Mutating a nanobody against a transposase N-terminal region

The target was the ISAon1 family transposase N-terminal region protein from Muribaculaceae.

Target sequence: MKTADAFWQFLPEGLDELFEMVKFEKTDQSYDIWLDEKKKLSDEDFRNPNIVARGYTDYVTVQDYPMRGRPVFLHMRKNKWWDKKDQRDILI

Starting nanobody, numbered sequentially like the target: QVQLQESGGGLVQAGGSLRLSCAVSGITFSTYIMYWYRQAPGKQRELVAIITKGGSTLYADSAKGRFTISRDNTKNTVYLQMDNLKPEDTAVYYCNAESPDGNYWGQGTQVTVSS

This is the structural model for those sequences.
């Protein structure tokens, strides 16, 4: 079991199904946790040759309830997908 | 057929309040993480708040302290209570439901805050 899996017990239930923890920092001021979206396409989108991965969005910060008096910041980013046929980013 | 339908938007004066609702059908609502996003004209869609299937809530800095996300699994509905509204909160607000089984978006509801 990775150390990150143990920390999921202290974080909002359900995010571990969609995100993986890639970094954790504790300072005098805060807990900061970086979450990358797991790569996932529906069967339909997976088979579409025009949809390609384009890395990640920028991190967006949301705040959880404080833990032992320190704020908890989650830095979340999602996969970016590109439609080569329509020449545009898509939401998946 | 999956449907997410937002309601409760409208015109409000700065400092006022609105409560948005998103009614969800066609999924097992209790297993989905629910999000509120917003998009102002000419801007990228931005995350506002998250409520997990276990009921934990997370807020973007722009929403913290003013907005409250909640859910009622018996009514398959997620809410966004917006207090102390500011003109910069003017946007189309979207609900989003996500699980490993699917990712669904509503059509959006317009919120306009006049100064």
């Amino acid at each position: 079991m990775k150390t990150a899996d143990a920390f999921w017990q202290f974080l909002p239930e359900g995010l571990d199904e969609l995100f993986e923890m890639v970094k954790f920092e504790k300072t005098d001021q805060s807990y900061d946790i970086w979450l990358d979206e797991k790569k996932k396409l529906s069967d339909e989108d997976f088979r579409n040759p025009n949809i390609v991965a384009r890395g990640y969005t920028d991190y967006v910060t949301v705040q959880d309830y404080p833990m032992r008096g320190r704020p908890v910041f989650l830095h979340m980013r999602k996969n970016k997908w590109w439609d080569k046929k329509d020449q545009r980013d898509i939401l998946i | 057929q999956v449907q997410l339908q937002e309601s409760g938007g409208g015109l409000v004066q700065a400092g006022g309040s609105l409560r948005l609702s998103c009614a969800v059908s066609g999924i097992t609502f209790s297993t989905y993480i629910m999000y509120w996003y917003r998009q102002a004209p000419g801007k990228q869609r931005e995350l506002v708040a998250i409520i997990t299937k276990g009921g934990s809530t997370l807020y973007a800095d722009s929403a913290k302290g003013r907005f409250t996300i909640s859910r009622d699994n018996t009514k398959n509905t997620v809410y966004l209570q917006m207090d102390n509204l500011k003109p910069e909160d003017t946007a189309v607000y979207y609900c989003n439901a996500e699980s490993p089984d699917g990712n669904y978006w509503g059509q959006g509801t317009q919120v306009t805050v006049s100064s």

All structures and binding effects came from computer predictions, not measurements.

The first trial put threonine in place of the binder's Ile33 and asparagine in place of both Glu98 and Asp101. Ile33, in CDR1, had packed against target Gly14, Leu15 and Leu18. In CDR3, Glu98 had formed a salt bridge with target Lys78, while Asp101 only grazed target Lys40. Checked in silico, the variant looked like a major downgrade. No reliable pose emerged, perhaps because hydrophobic packing and a charge pair were sacrificed together.

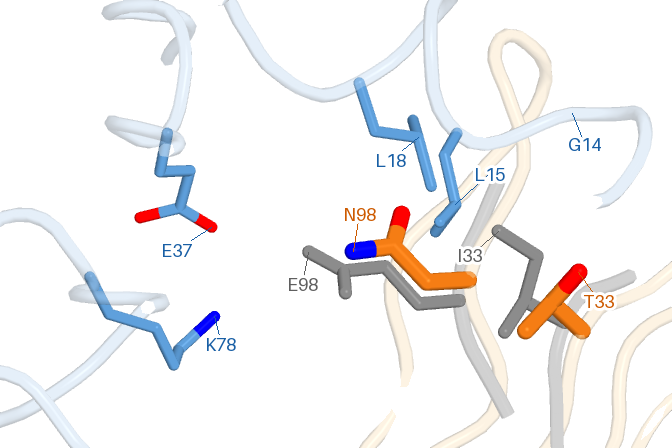
Asparagine for Glu98 and threonine for Ile33 near target Leu15, Leu18 and Lys78, with old side chains gray, new ones orange and target residues blue. In every panel, a dashed line is a polar contact in that particular model; the text goes by what most predictions agree on, which may be fewer bonds.

The second trial placed leucine at the binder's Tyr35 (CDR1) and alanine at Ser99 (CDR3). Both old residues had brushed target Leu18, and the tyrosine also Phe19. The prediction was that binding went sharply down. The complex could not be modelled with confidence, which such light contacts did not readily explain.

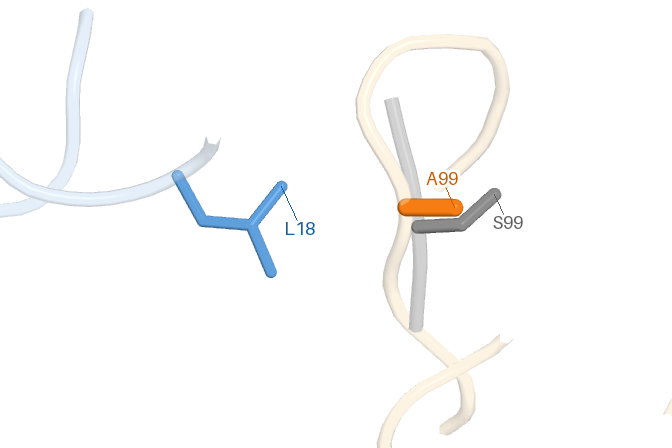
Alanine in place of Ser99, beside target Leu18.

The third trial tested methionine in place of Ser56 and phenylalanine in place of Tyr59, both in the binder's CDR2. Ser56 had rested on target Pro12, and Tyr59 had made a backbone hydrogen bond with target Gln63. With these mutations, predicted affinity rose. Both contacts survived, and Phe59 and framework Lys64 gained packing against target Tyr65. Methionine probably offered the proline ring more nonpolar surface than serine had, though either mutation could have been responsible. This variant became the parent sequence, the base for further mutations.

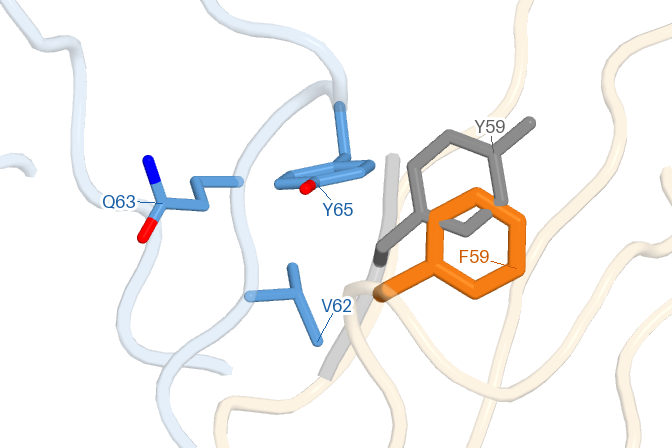
Phenylalanine in place of Tyr59, with target Val62, Gln63 and Tyr65.

The fourth trial introduced tyrosine in place of the binder's Ile50, aspartate in place of Ser99 and serine in place of Pro100. Ile50, in CDR2, had packed on target Met76. Ser99 had skimmed target Leu18, while Pro100 lay against target Glu17 and Leu18 and bonded through its backbone to Lys40. Set against the parent sequence, the variant was a far weaker predicted binder. It had no dependable pose; crowding at position 50 or a floppier CDR3 without proline were possible causes.

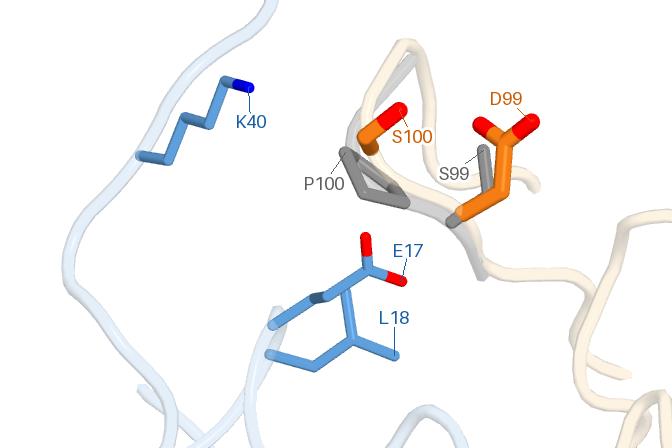
Serine for Pro100 and aspartate for Ser99, overlaid on the parent pose near target Glu17, Leu18 and Lys40.

The fifth trial put tyrosine in place of both the binder's Ile50, which contacted target Met76, and Phe59, which met target Gln63 and Tyr65. The model suggested that this greatly hindered recognition of the target, and it found no convincing pose. Since the starting design had accommodated Tyr59, suspicion fell on Tyr50, whose ring may have been too bulky beside Met76.

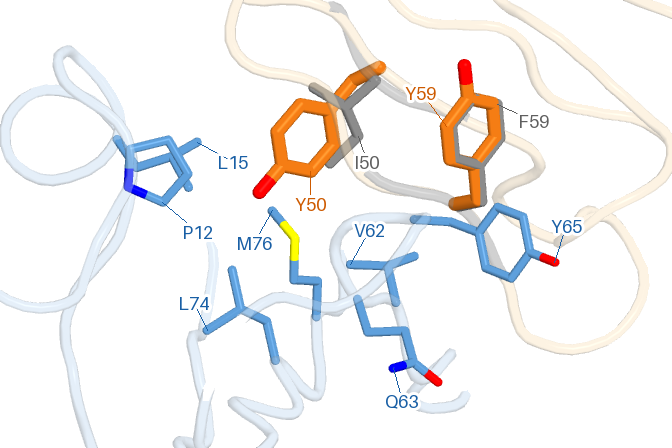
Tyrosines for Ile50 and Phe59, overlaid on the parent pose near target Gln63, Tyr65 and Met76.

In the sixth trial, the binder received histidine in place of Leu58 and glutamate in place of Pro100. Leu58, in CDR2, had nestled among target Pro12, Val62, Gln63 and Asp64, and Pro100 against target Glu17 and Leu18. The predicted grip was greatly loosened, and the placement was uncertain. Both mutations plausibly brought unwelcome polarity, with acidic target residues close by to repel the glutamate.

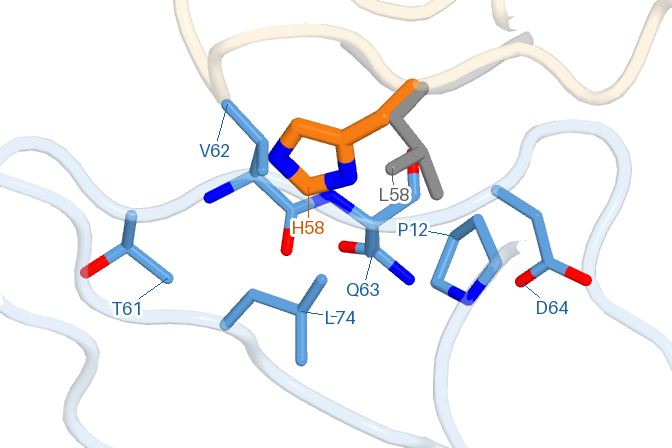
Histidine for Leu58, overlaid on the parent pose among target Pro12, Val62, Gln63 and Asp64.

The seventh trial combined arginine in place of the binder's Tyr35 with asparagine in place of Glu98. Tyr35 had lightly touched target Leu15, Leu18, Phe19 and Lys78, the lysine that paired with Glu98. In silico, this looked like a severe setback. No trustworthy complex formed, possibly because a positive charge arrived near Lys78 just as its negative partner left.

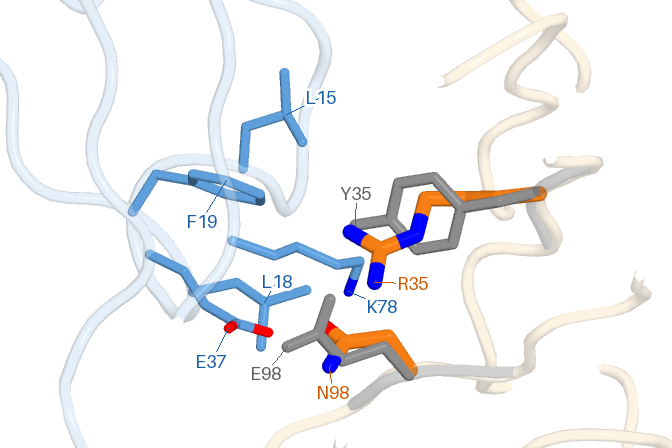
Asparagine for Glu98 and arginine for Tyr35, overlaid on the parent pose near target Leu18, Phe19 and Lys78.

The eighth trial returned serine in place of the binder's Met56, which lay on target Pro12, and put asparagine in place of Ser99, at the edge of target Leu18. Here the computed verdict was that binding went down. Ser56 still touched Pro12 and Asn99 gained a backbone hydrogen bond to target Lys40, but binder Arg45 and Lys64 lost their packing on target Leu91 and Tyr65, respectively. This was consistent with methionine being useful at position 56, without isolating its effect.

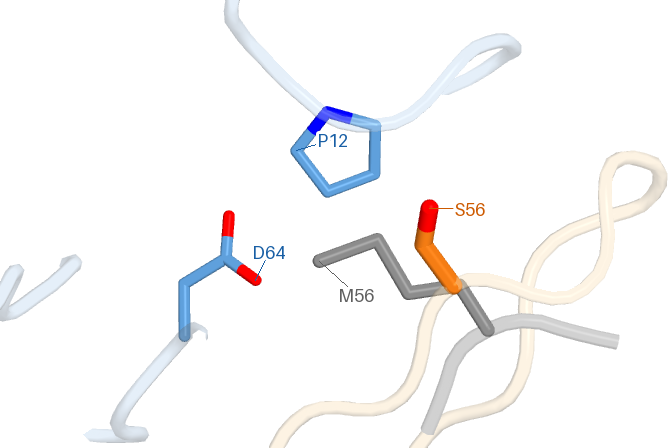
Serine in place of Met56, beside target Pro12 and Asp64.

The ninth trial used alanine in place of the binder's Tyr35, arginine in place of Thr57 and aspartate in place of Asn103. Tyr35 had bordered target Phe19, and Thr57 had grazed target Gln63 through Tyr65. Asn103, in CDR3, had hydrogen-bonded to target Glu37 and the backbone of Ile92. Predicted affinity fell steeply, with no credible pose. Aspartate could not donate hydrogen bonds as asparagine did and may have repelled Glu37, while alanine perhaps left a hollow.

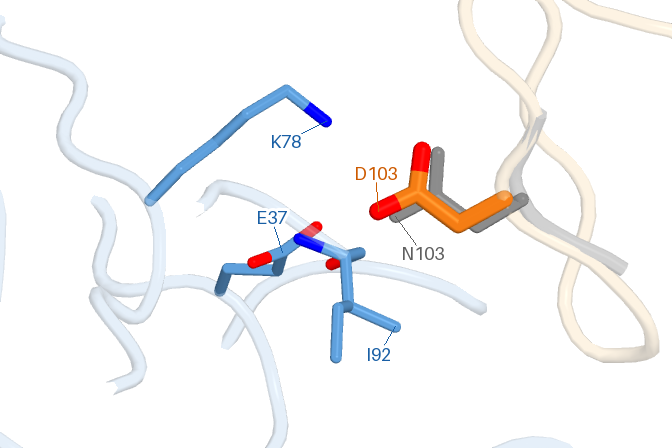
Aspartate for Asn103, overlaid on the parent pose near target Glu37, Lys78 and Ile92.

The tenth trial brought phenylalanine in place of the binder's Tyr35, tyrosine in place of Phe59 and aspartate in place of Ser99. Tyr35 and Ser99 had made only glancing contacts around target Leu18, whereas Phe59 had engaged target Gln63 and Tyr65. Compared with the parent sequence, this variant was a stronger predicted binder. Phe35 packed on target Phe19 and Lys78, Asp99 made a backbone hydrogen bond to target Lys40, and Glu98 added a salt bridge to that lysine. Tyr59, however, lost the Gln63 bond and Tyr65 packing. Shedding the hydroxyl at position 35 probably suited the nonpolar patch, and the extra negative charge may have suited Lys40. The three mutations were carried forward together as the new parent sequence.

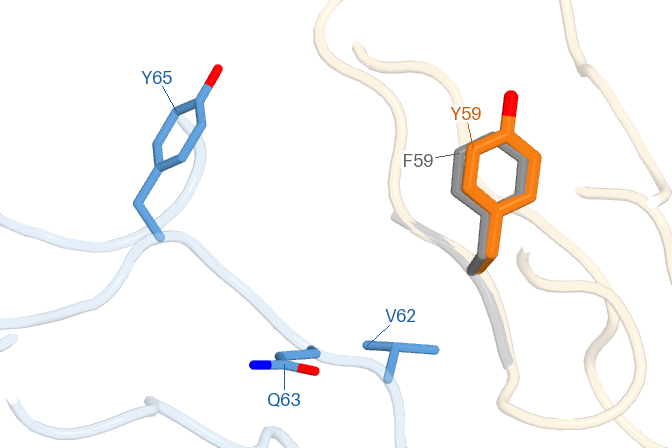
Tyrosine in place of Phe59, with target Val62, Gln63 and Tyr65.

The eleventh trial set tyrosine in place of the binder's Ile33, leucine in place of Glu98 and alanine in place of Gly102. Ile33 had sat against target Gly14, Leu15 and Leu18, Glu98 had bridged target Lys40 and Lys78, and Gly102 had just reached Lys40. The model indicated badly impaired recognition and gave no firm pose. Leucine could not pair with the lysines, and tyrosine may have been too large against the target helix.

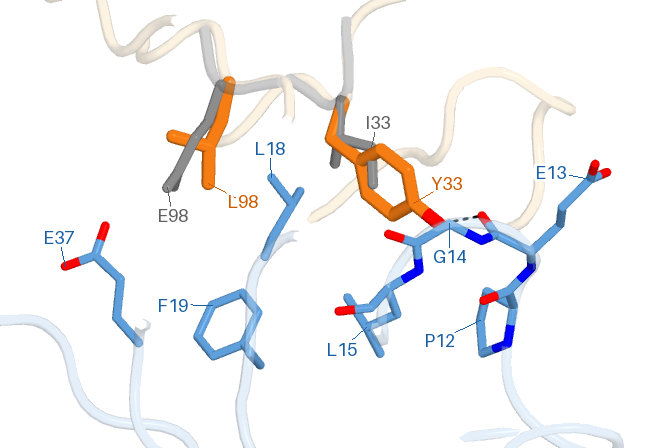
Tyrosine for Ile33 and leucine for Glu98, near target Gly14, Leu15, Leu18 and Glu37.

The twelfth trial altered the binder with arginine in place of Ile33, which faced the target's helical leucines, and leucine in place of Ile50, which faced target Met76. Its predicted hold became much looser, and its position was unresolved. A charge among the leucines seemed the likelier problem, although the subtler change of shape at position 50 could not be excluded.

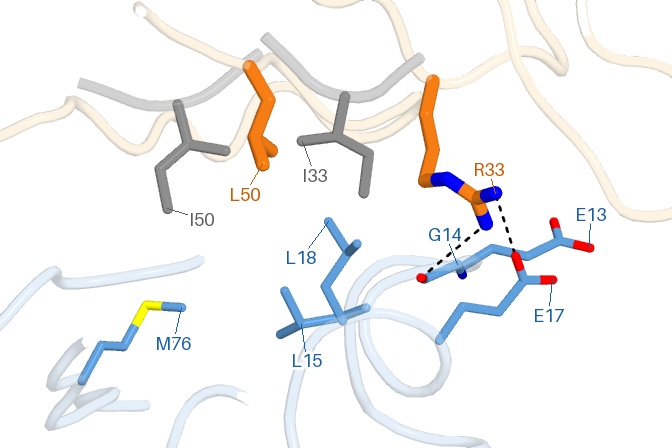
Arginine for Ile33 and leucine for Ile50, near target Leu15, Leu18 and Met76.

The thirteenth trial examined tryptophan in place of the binder's Phe35, which packed on target Phe19 and Lys78, and histidine in place of Glu98, partner to target Lys40 and Lys78. Evaluated computationally, it looked like a large step backward. Trp35 reached target Leu15, Phe19 and Met76, but binder Ile33 came away from the target leucines. His98 packed on target Leu18 and Glu37 without forming salt bridges. The larger ring may have displaced its neighbor, and the new packing apparently did not repay the lost charge pairing.

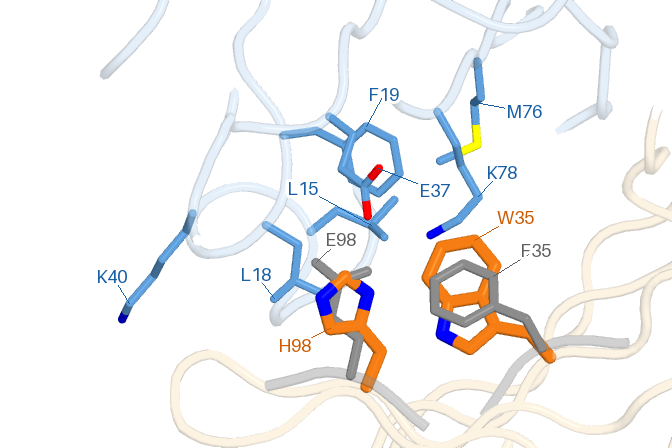
Histidine for Glu98 and tryptophan for Phe35, near target Phe19, Lys40, Met76 and Lys78.

The fourteenth trial placed isoleucine at the binder's Thr52, glutamine at Asn96 and alanine at Pro100. Thr52 had brushed target Pro12 and Glu13, Asn96 had hydrogen-bonded to target Lys78, and Pro100 had leaned on target Glu17. The forecast was that binding dropped substantially. Ile52 packed on Pro12 and Glu13, but Gln96 and Ala100 kept only faint contacts, and binder Asn103 lost its bond to target Glu37. Disturbing CDR3 probably outweighed the gain in CDR2.

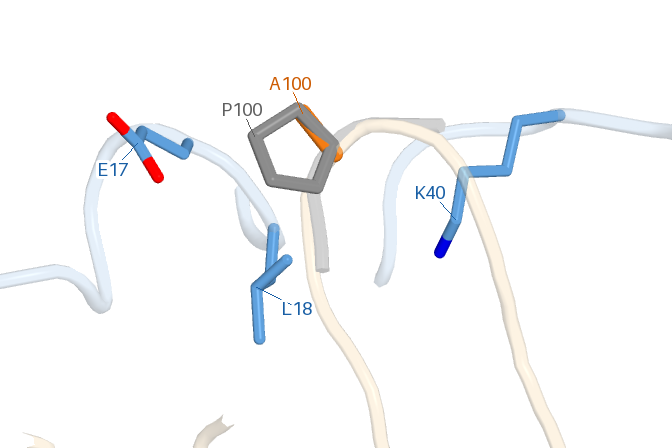
Alanine in place of Pro100, near target Glu17, Leu18 and Lys40.

The fifteenth trial had glutamate in place of the binder's Thr52, near target Pro12 and Glu13, and glycine in place of Leu58, which covered target Pro12, Val62 and Asp64. Computed affinity fell markedly, and no confident arrangement was found. Glycine left no side chain to pack, and glutamate may have been repelled by Glu13.

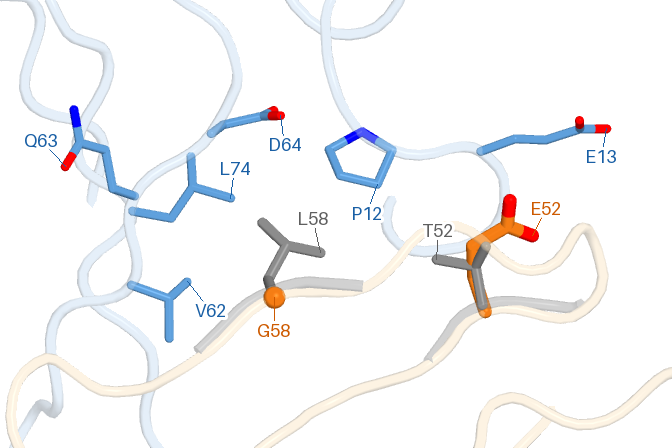
Glycine for Leu58 and glutamate for Thr52, overlaid on the parent pose near target Pro12, Glu13 and Val62.

The sixteenth trial tried arginine in place of the binder's Tyr59, alanine in place of Pro100 and leucine in place of Gly102. Tyr59 had skirted target Thr61 through Gln63, Pro100 had contacted target Glu17, and Gly102 had grazed target Lys40. Next to the parent sequence, the variant was predicted to bind far more weakly. Arg59 regained the backbone bond with Gln63, but Ala100 made little contact and Leu102 none that persisted. Binder Asn96 lost its bond to target Lys78 and Glu98 its bridge to Lys40, suggesting that proline and glycine had helped shape the loop.

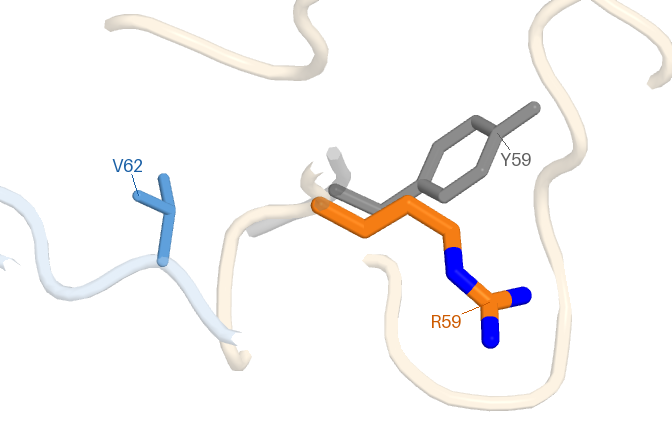
Arginine in place of Tyr59, beside target Val62.

The seventeenth trial put phenylalanine in place of the binder's Tyr59, threonine in place of Asp99 and leucine in place of Asp101. Tyr59 had lain loosely by target Gln63, Asp99 had bonded through its backbone to target Lys40, and Asp101 had brushed that lysine. The model suggested that recognition suffered. Phe59 recovered the Gln63 backbone bond, but Thr99 lost the Lys40 bond, Leu101 found no steady partner, and binder Phe35 slipped off target Phe19. Removing both acids near Lys40 may have been the cost.

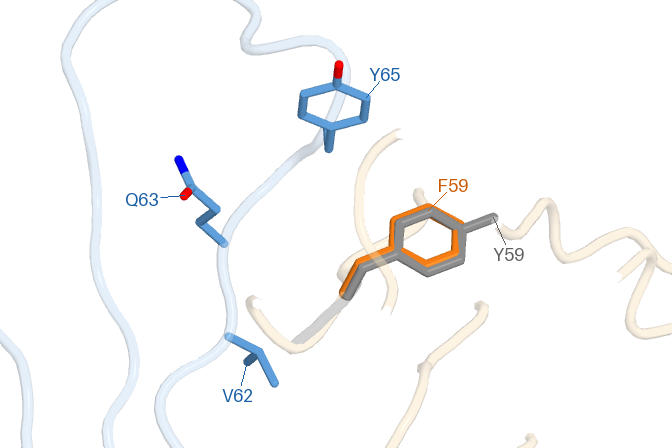
Phenylalanine in place of Tyr59, near target Val62, Gln63 and Tyr65.

The eighteenth trial gave the binder tyrosine in place of Lys53, a CDR2 residue then lacking steady target contact, and isoleucine in place of Glu98, which paired with target Lys40 and Lys78. The predicted grip was drastically loosened, leaving no reliable pose. As with the other replacements of Glu98, losing the negative charge was a likely cause.

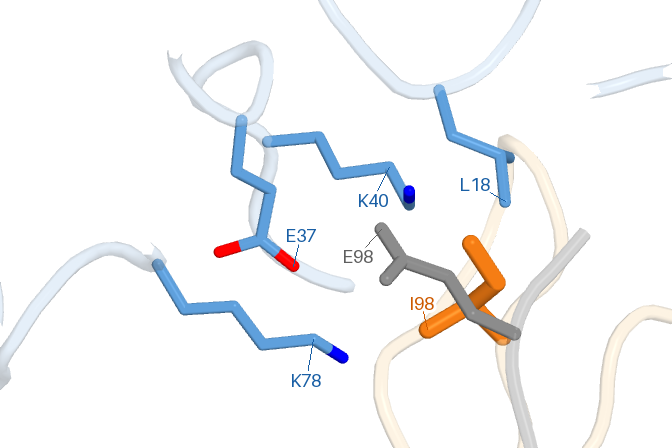
Isoleucine for Glu98, overlaid on the parent pose near target Leu18, Glu37, Lys40 and Lys78.

The best design came from the tenth trial. It differed from the start by Phe35, Met56 and Asp99, and was predicted to bind far better, with a moderately confident interface.

Its sequence was: QVQLQESGGGLVQAGGSLRLSCAVSGITFSTYIMFWYRQAPGKQRELVAIITKGGMTLYADSAKGRFTISRDNTKNTVYLQMDNLKPEDTAVYYCNAEDPDGNYWGQGTQVTVSS

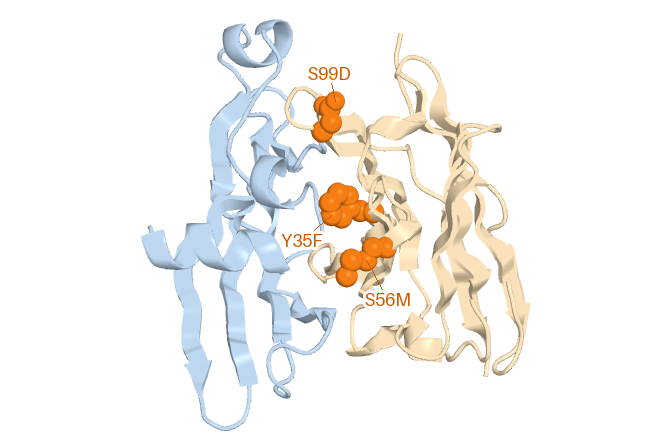
The whole final complex, with the target pale blue, the binder pale orange and side chains differing from the start as orange spheres.

Overall, the predictions favored well-fitted nonpolar side chains on the binder: Ile33 against target Leu15 and Leu18, Phe35 against Phe19, Ile50 against Met76, and Met56 and Leu58 around Pro12. Framework residues extended this surface, with Leu47 on target Val60 and Val62, and Trp105 on target Leu91 and Ile92. In CDR3, the predictions favored acidic Glu98 and Asp99 near the target's lysines, Asn96 bonding to target Lys78, Asn103 bonding to target Glu37, and proline at position 100.

They argued against removing the charge at binder position 98, putting bulkier rings at 33, 35 or 50, introducing charges into the nonpolar patch, and stripping away Leu58. The backbone bond from position 59 to target Gln63 appeared dispensable. Because every trial combined mutations, these preferences remained inferences about individual positions.